# An antibody Fv against a Streptomyces cysteine-rich CPCC domain

The target was a cysteine-rich CPCC domain-containing protein from Streptomyces, possibly just one domain of it: MENSTETACRICGYDDSDALFDEYGVPQYVICPCCGNESGLGDDSVSQVRELRGLWVATGAPWAEPGMRPDDWDVLRQLTAVPPQWR

The starting binder was an antibody Fv: VH: QVQLQESGPGLVKPSETLSLTCTVSGGFSSLAYWSWIRQPPGKGLEWIGYIFPSGSTNYNPSLKSRVTISVDTAKNQFSLNLNSVTAADTAVYYCARDNKPGFLSSNHGFIIDVWGQGTPVTVSS VL: DIVMTQSPLSLPVTPGEPASMSCRSSQSLLYNNIVNLLDWYLQKPGQSPQLLIYLAKLRASGVSDRFSGSGSGTNFTLKISRVEAEDVGVYYCMQSVETPLTFGPGTKVDIK

Folding the sequences together gives this model.
Amino acid sequence: MENSTETACRICGYDDSDALFDEYGVPQYVICPCCGNESGLGDDSVSQVRELRGLWVATGAPWAEPGMRPDDWDVLRQLTAVPPQWR
Amino acid sequence: QVQLQESGPGLVKPSETLSLTCTVSGGFSSLAYWSWIRQPPGKGLEWIGYIFPSGSTNYNPSLKSRVTISVDTAKNQFSLNLNSVTAADTAVYYCARDNKPGFLSSNHGFIIDVWGQGTPVTVSS
Amino acid sequence: DIVMTQSPLSLPVTPGEPASMSCRSSQSLLYNNIVNLLDWYLQKPGQSPQLLIYLAKLRASGVSDRFSGSGSGTNFTLKISRVEAEDVGVYYCMQSVETPLTFGPGTKVDIK
């Protein structure tokens, strides 16, 4: 049973403090504005998370909401924010 | 947790307008697409169309002349109007949420990840 | 419109045994040479459809690993490694390469 709320995207590490999984591990079905991943769609296994991340990076790491991308954004720096258990 | 609930009349007379509303709880994301799908009795699924919260719509060409999908973001609702109905429009109508992976373009890759319970509509005199 | 076909239309199964069904499309569903825009849905008796597999091979959250999807281009397969009674229902494939989004006619899975 998960003991803390998750706010970091399992795919890209984007974190705006919105709950993606609650304190019981229940997905909130939130769409990440960075990579477009929906919490609870297919991100409950490390192998699928890695495949989804690979698809995102291979297509140029486009933002789902481009207006939210910082001017100095860098995908390699973004990936350092991915929670260790989902790398 | 996102949930969708259809509401509207279950019986509509021929030539009239079918009007349904979908109420969304648990988050009305501005990044999601909101769609209607129908299923005639004993038959398969037919996509009717979707609306993006900015107001952009896309409709099945087979229904485009008769269908309007609209959204009310203040009420977390989106709606279906289908004009000039006939017996052929008798079906279970589902509202649904579509996710589109961020690595796909705006016109491709719709995944219907949340479905409403469905509401049966009969078109009869 | 992209036409989706499925075979078999009726699939009697025995609990504990494997099952397999196929889906074909009139056009390639391979997008950008990296991903197939083909999803599988299960409609259990009396229920709305639920997502099982997306992008041809990824399982939706909570879907048993008994389900696996494969295929590319115009030919796709859904497999159940060990059928359970709860797997009864109609399995639909759907393409999202272009609108209108189109479903196959369904494979009805029933216990023998």

Binder residues carry HC for the heavy chain or LC for the light, and unprefixed residues are the target's. Numbering runs sequentially along each chain, with no antibody scheme. None of these binders was made or assayed; every structure and binding effect is a prediction.

The site joined a strand region around Y29, I31 and E38, an acidic loop from G40 to D44, and a helical face from Q48 to T59. At the start, CDR-H3 reached both the strands and the helix, while CDR-L2 lay along the loop and the near end of the helix. Each mutant was compared with its parent, the best design up to that point.

1. We began with HC R97S/G102Y and LC A60V. HC R97 had formed a salt bridge with E38 and a hydrogen bond to the Y29 backbone. HC G102 had only grazed C35, G36, P62 and A64, and LC A60 had grazed L41. The calculation strongly disfavored this mutant, and the parent stayed. No reliable pose emerged. Losing the salt bridge or forcing a ring into a glycine's space could each have been responsible.

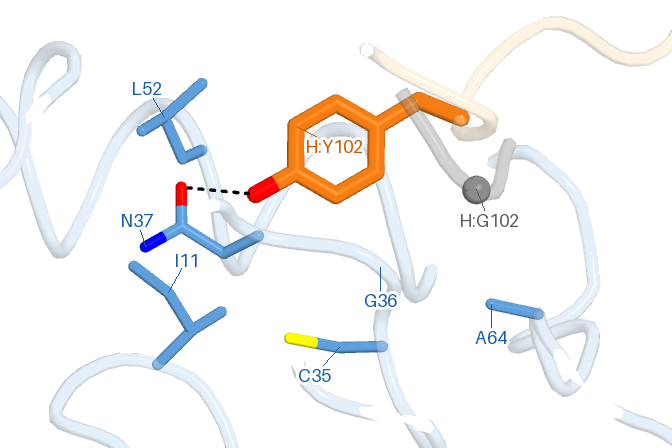
HC G102Y, old residue in gray and new in orange, with target residues including C35, G36 and A64 in blue. Dashes in these pictures mark polar contacts in a single prediction; the text counts only contacts that most of the models share.

2. HC G102A changed the same lightly engaged CDR-H3 glycine on its own. The modelled interface improved, and this became the parent. The alanine made a backbone-to-backbone hydrogen bond with C35 and nestled against C35, P62 and A64. HC N99 gained a bond to the G36 backbone and HC F103 reached L52, while LC S61 traded D44 for the G40 backbone. A methyl group probably filled a small hollow and steadied the loop.

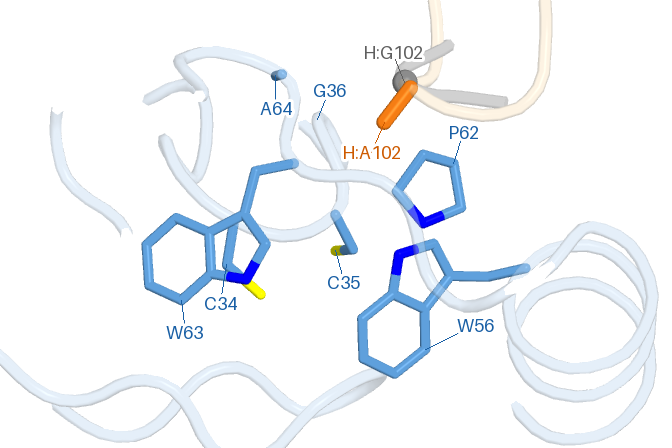
HC G102A with target C35, P62, W63 and A64.

3. Next came HC L31F with LC K57G/S61E. HC L31, in CDR-H1, had rested on I31, P33 and E65. In CDR-L2, LC K57 had paired with E51, and LC S61 had bonded to the backbone of G40 and L41. The combination was predicted to be severely deleterious and was dropped. It could not be placed with confidence. Plausibly, removing a salt bridge and adding a carboxylate beside D43 and D44 both suited this acidic surface poorly.

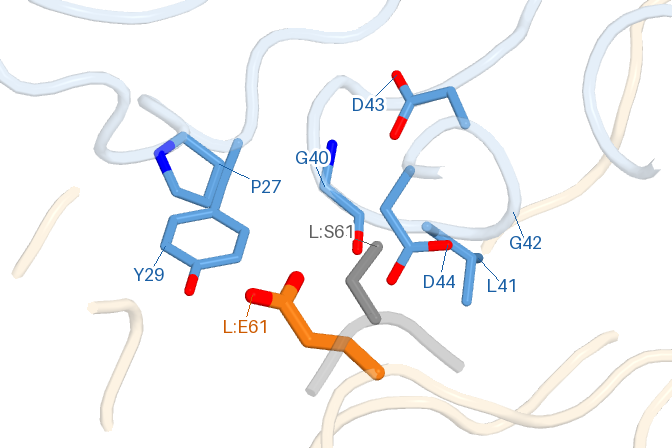
LC S61E with the target loop from G40 to D44.

4. HC D113S replaced a CDR-H3 aspartate that sat close to E38, negative charge against negative charge. This edit was favored by the calculation and carried forward. The serine hydrogen-bonded to E38, and HC R97 gained contact with I31. The likely benefit was that a small neutral donor turned a repulsion into an attraction.

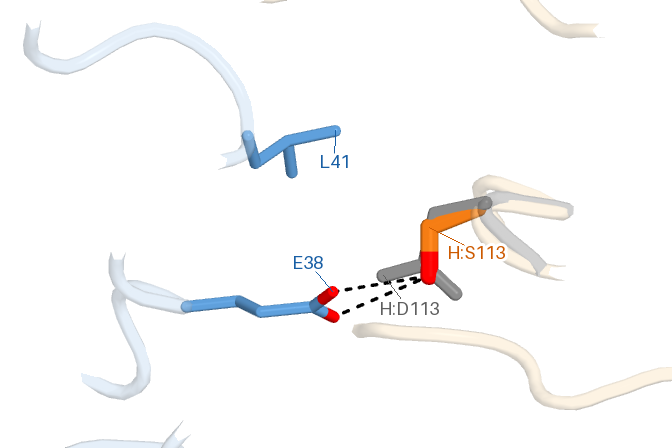
HC D113S with target E38 and L41.

5. HC S29D/N99F came with LC K57S. HC S29 had brushed I31, HC N99 had bonded to the G36 backbone while lying against E38 and L41, and LC K57 had paired with E51. The modelled interface deteriorated, so the parent was kept. HC D29 bonded to the I31 backbone and HC F99 touched I31, E38 and L41, but the G36 bond, the E51 salt bridge and the contact of HC I111 with L41 were gone. The additions apparently did not repay those losses.

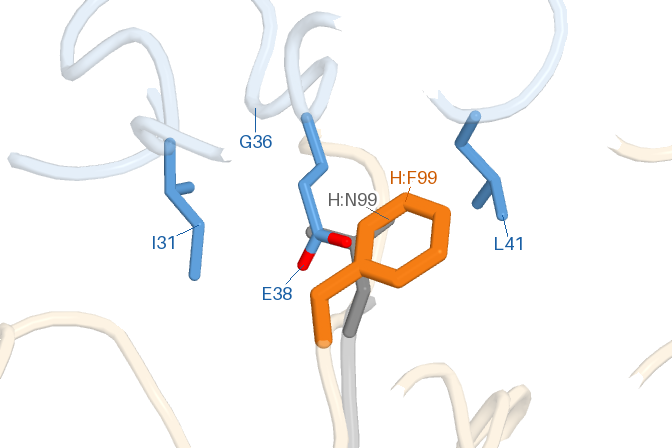
HC N99F with target I31, G36, E38 and L41.

6. In HC L31I with LC K57L/S61D, the residues replaced were the leucine on I31, P33 and E65, the lysine paired with E51, and the serine bonded to G40, L41 and, in this parent, D44. The calculation disfavored the mutant, which was set aside. HC I31 lost P33, and LC L57 hardly reached E51. LC D61 bonded extensively to the loop backbone, but brought its charge close to D43 and D44. That repulsion, together with the missing salt bridge, may have outweighed the extra bonds.

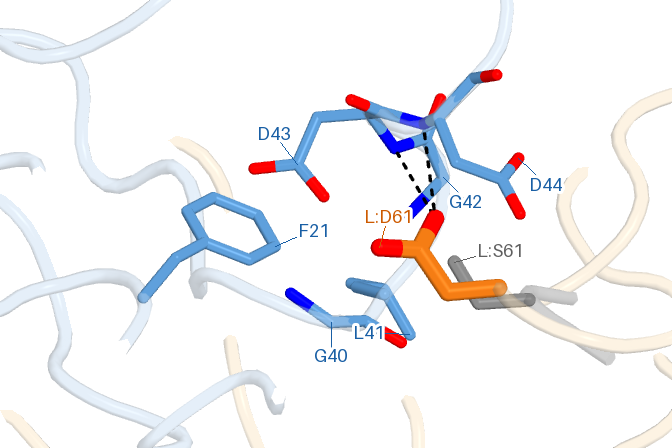
LC S61D with target G40, L41, G42, D43 and D44.

7. HC F52Q altered a CDR-H2 residue with no lasting target contact. It was predicted to be neutral and was not retained. The glutamine also stayed clear of the target, which probably explains the indifference, although HC N99 slipped off L41.

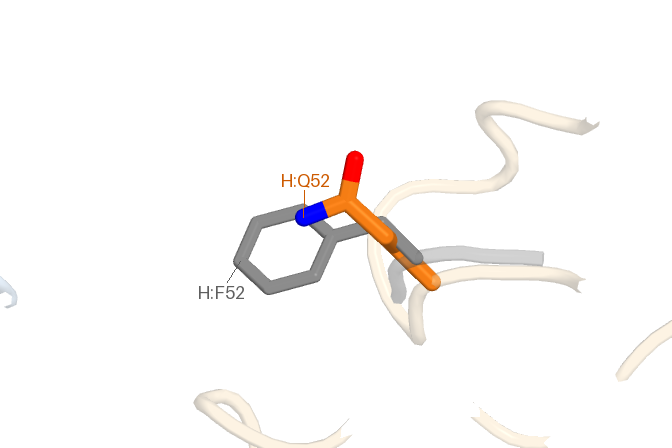
HC F52Q, with no target residue near enough to draw.

8. We then had HC N99R with LC I34Y/R59K. HC N99 had contacted G36, E38 and L41, LC I34 in CDR-L1 had leaned on L55, and LC R59 had bonded through its backbone to Q48. The modelled interface deteriorated sharply, and the parent stood. All the new residues kept those contacts, and LC Y34 added T59. However, HC I111 left L41, and LC S61 lost its backbone bond to L41. A disturbed hold on that leucine may have mattered, but the contacts hardly explain so large a decline.

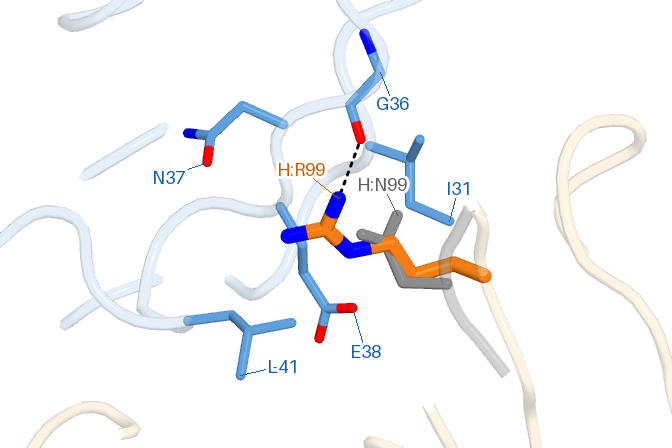
HC N99R with target G36, E38 and L41.

9. HC F103V was combined with LC L58N/S61V. HC F103 had covered L52, L55, W56 and T59 on the helix, LC L58 had touched Q48 and L52, and LC S61 had bonded to the acidic loop. This mutant was heavily disfavored by the calculation and discarded. The pose shifted: HC V103 moved to C35, G36, P62 and A64, while HC A102 and HC L104 met the helix instead. LC N58 bonded to Q48, but LC V61 kept only a touch on G40, and the bonds from HC R97 to Y29 and HC N99 to G36 disappeared. The large ring may have been holding CDR-H3 in register.

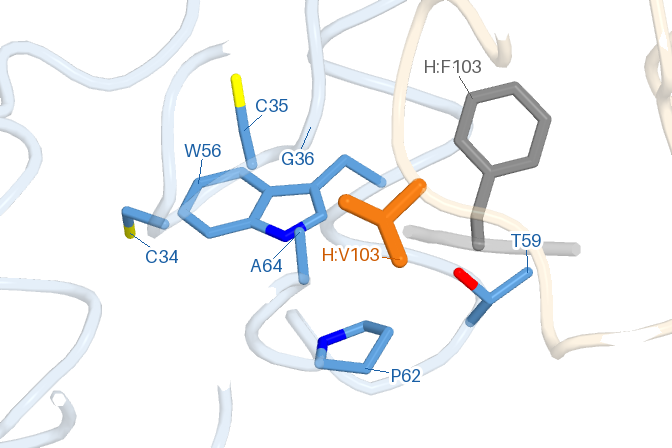
HC F103V with target C35, G36, W56, T59, P62 and A64.

10. HC F103L/S113I with LC Y54D changed the ring on the helix, the serine bonded to E38, and a framework tyrosine lying on L41 and G42. The predicted effect was strongly deleterious, and nothing was kept. With no trustworthy pose, the cause remained open, though the mutant had given up aromatic surface and a hydrogen-bond donor while adding an acid near the acidic loop.

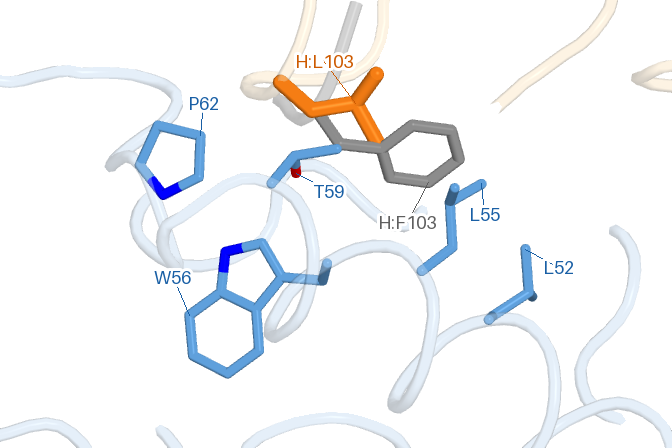
HC F103L with target L52, L55, W56 and T59.

11. HC K100R/P101F/F110L lay entirely within CDR-H3. HC K100 had skimmed G36, HC P101 had skimmed C35 and G36, and HC F110 had no steady contact. The set was predicted to be beneficial and became the parent. HC F101 settled against N37, L41 and L52, whereas HC R100 remained marginal and HC L110 stayed away. HC N99 exchanged L41 for I31, HC A102 added W63, and LC I34 left L55. A ring bridging the target's loop and helix leucines was the most visible explanation, but it was never tried alone.

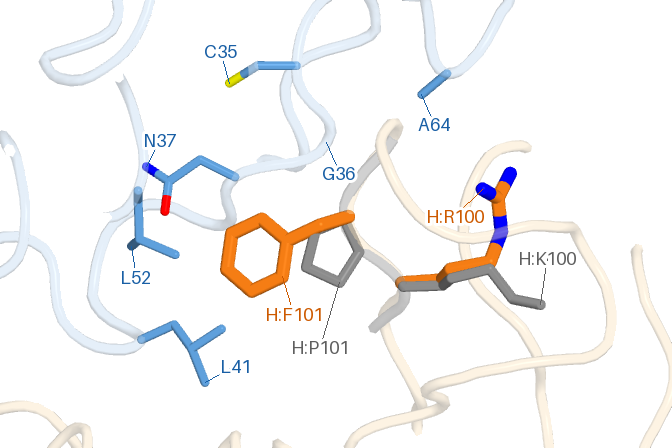
HC P101F and HC K100R with target G36, N37, L41, L52 and A64.

12. LC L58F enlarged the CDR-L2 leucine that touched Q48 and L52. The calculation showed no clear preference, and the parent remained. The ring kept those contacts and added E51, while LC S61 lost its bond to D44. There seemed to be room for a larger hydrophobic group, with little reward for it.

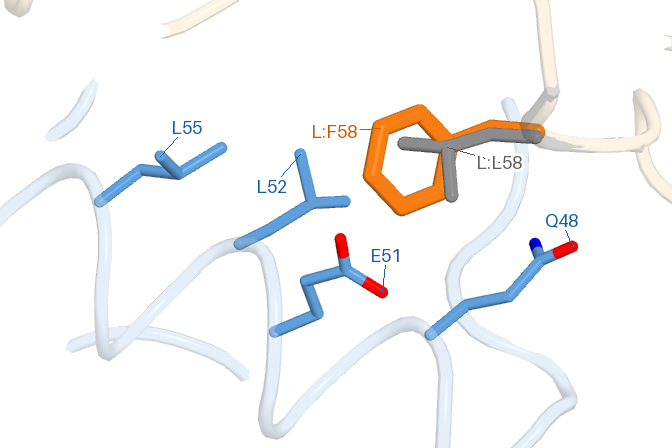
LC L58F with target Q48, E51, L52 and L55.

13. HC R97M/A102T came with LC L55E. HC R97 had engaged Y29, I31 and E38, HC A102 had sat among C35, P62, W63 and A64, and LC L55 had only brushed L52. The modelled interface became far poorer, and the mutant was dropped. HC M97 scarcely reached Y29 or E38. HC T102 touched just C35 and G36, without the backbone bond, and LC E55 contributed little. New backbone bonds appeared elsewhere, but HC F101 lost L41. As in mutant 1, removing the arginine and overfilling the hollow were both plausible causes and could not be separated.

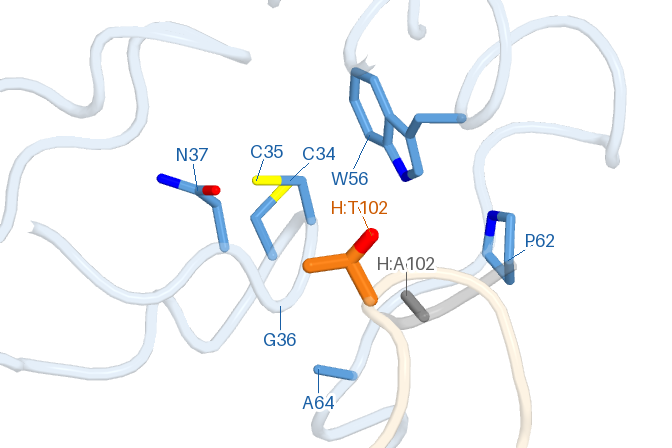
HC A102T with target C35, G36, P62 and A64.

14. HC D98E/N107G was joined with LC L58F. Neither CDR-H3 residue had steadily touched the target, while LC L58 had met Q48 and L52. The calculation favored this mutant, and all its edits were carried forward. LC F58 again added E51, and HC E98 and HC G107 made no lasting contact. Since LC L58F alone had been neutral on the same parent, the heavy-chain edits presumably helped, alone or together with it. The contacts did not show how; an effect on loop shape was one possibility.

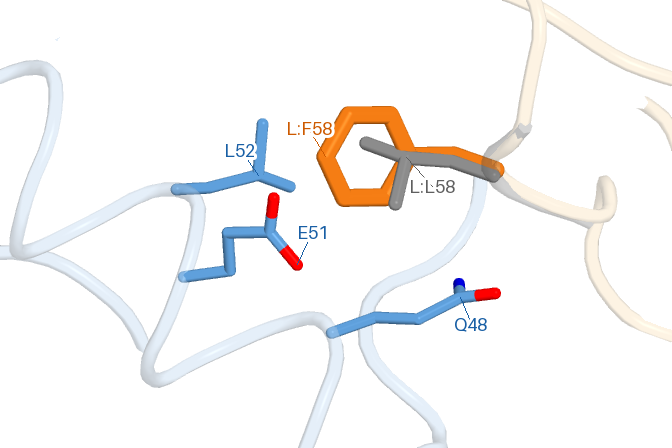
LC L58F with target Q48, E51 and L52.

15. HC W34Y exchanged aromatics at a CDR-H1 position that made no steady contact. The modelled interface was essentially unchanged, so the tryptophan stayed. The tyrosine did not engage the target either, and probably served about as well within the antibody.

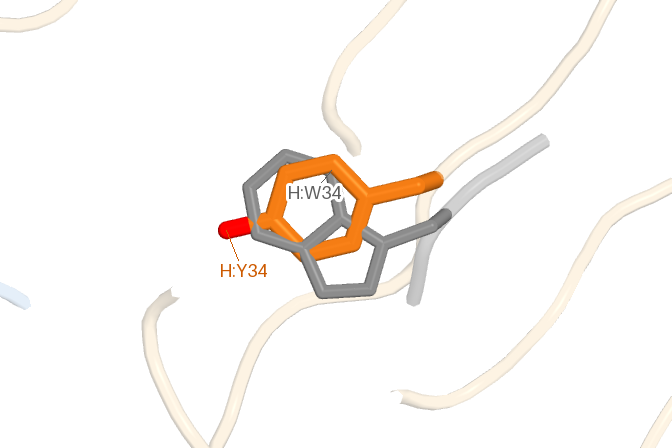
HC W34Y, with no target residue close enough to show.

16. HC S29K lengthened the serine that brushed I31. Its predicted effect was neutral, and it was not adopted. The lysine found no stable partner. HC S30 picked up I31 as HC L31 let go of I31 and P33, suggesting that this edge of the interface could rearrange at little cost.

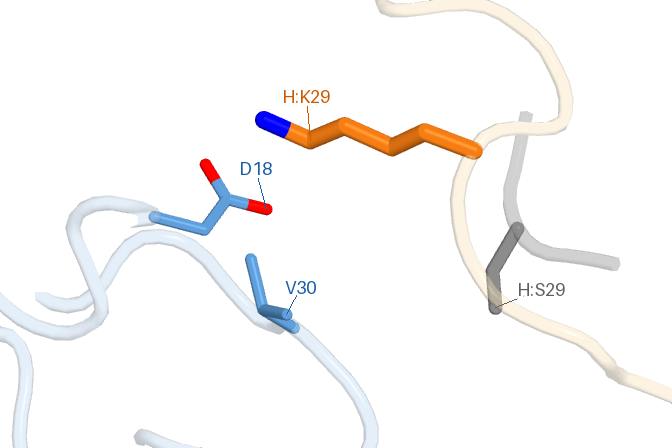
HC S29K, the old binder overlaid on the new pose, with target D18 and V30.

17. HC N99D was paired with LC F58I/S61I. HC N99 had touched I31 and bonded to G36, LC F58 had covered Q48, E51 and L52, and LC S61 had bonded to the backbone from G40 to G42. The calculation disfavored this by a wide margin, leaving the parent in place. No dependable pose was found. An acid near E38 and the loss of the serine hydroxyl were reasonable suspects.

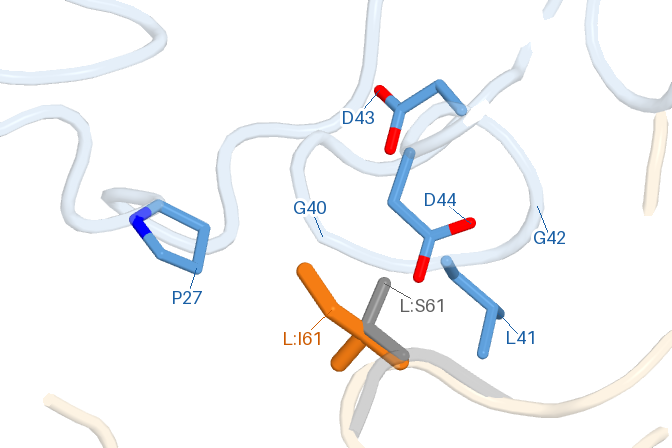
LC S61I with the target loop from G40 to D44.

18. HC P53V with LC A56N/E98Q changed positions in CDR-H2, CDR-L2 and CDR-L3, none in steady contact with the target. Together they were predicted to be neutral and were not kept. The new residues also stayed off the target, probably explaining the result, though LC K57 drew against E51 and LC F58 reached L55.

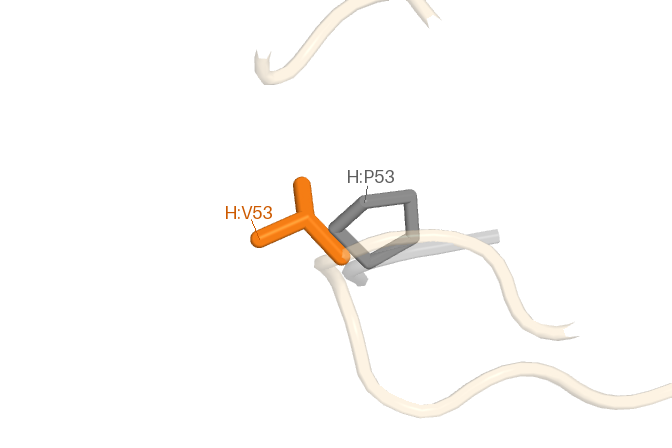
HC P53V, with no target residue within drawing range.

The best design overall was mutant 14, carrying HC D98E/K100R/P101F/G102A/N107G/F110L/D113S and LC L58F. The calculation favored it greatly over the start and modelled its interface with confidence.

Its sequence was: VH: QVQLQESGPGLVKPSETLSLTCTVSGGFSSLAYWSWIRQPPGKGLEWIGYIFPSGSTNYNPSLKSRVTISVDTAKNQFSLNLNSVTAADTAVYYCARENRFAFLSSGHGLIISVWGQGTPVTVSS VL: DIVMTQSPLSLPVTPGEPASMSCRSSQSLLYNNIVNLLDWYLQKPGQSPQLLIYLAKFRASGVSDRFSGSGSGTNFTLKISRVEAEDVGVYYCMQSVETPLTFGPGTKVDIK

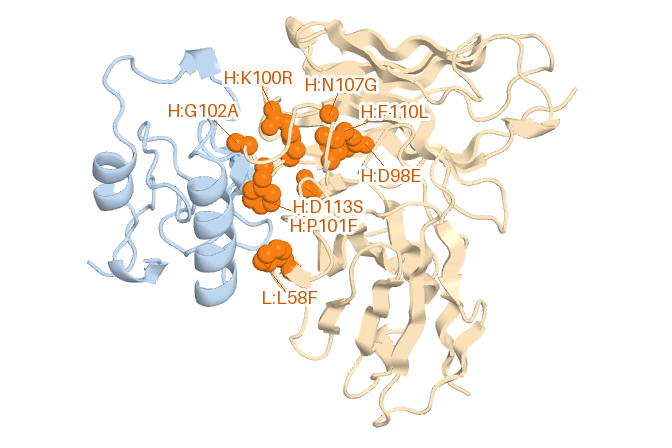
The final complex, target in pale blue and binder in pale orange, with side chains that differ from the start as orange spheres.

So what did this target want? The clearest predicted preferences, each from a single edit, were for alanine over glycine at HC 102, in the hollow by C35, P62 and A64, and for serine over aspartate at HC 113, beside E38. The predictions also favored designs with aromatic rings at HC 101, bridging L41 and L52, and at HC 103, on the helical face. LC Y54 and HC I111 added cover for L41, and either leucine or phenylalanine suited LC 58.

Around that core, the favored designs kept positive charges at HC 97 and LC 57, facing E38 and E51, and compact neutral hydrogen-bonding residues at HC 99 and LC 61, facing the G36 and G40–G42 backbone. The predictions argued against breaking those salt bridges, placing acids near E38, D43 or D44, exceeding alanine's size at HC 102, or shrinking HC F103. These warnings came mostly from combined edits, so they are less certain for any one position.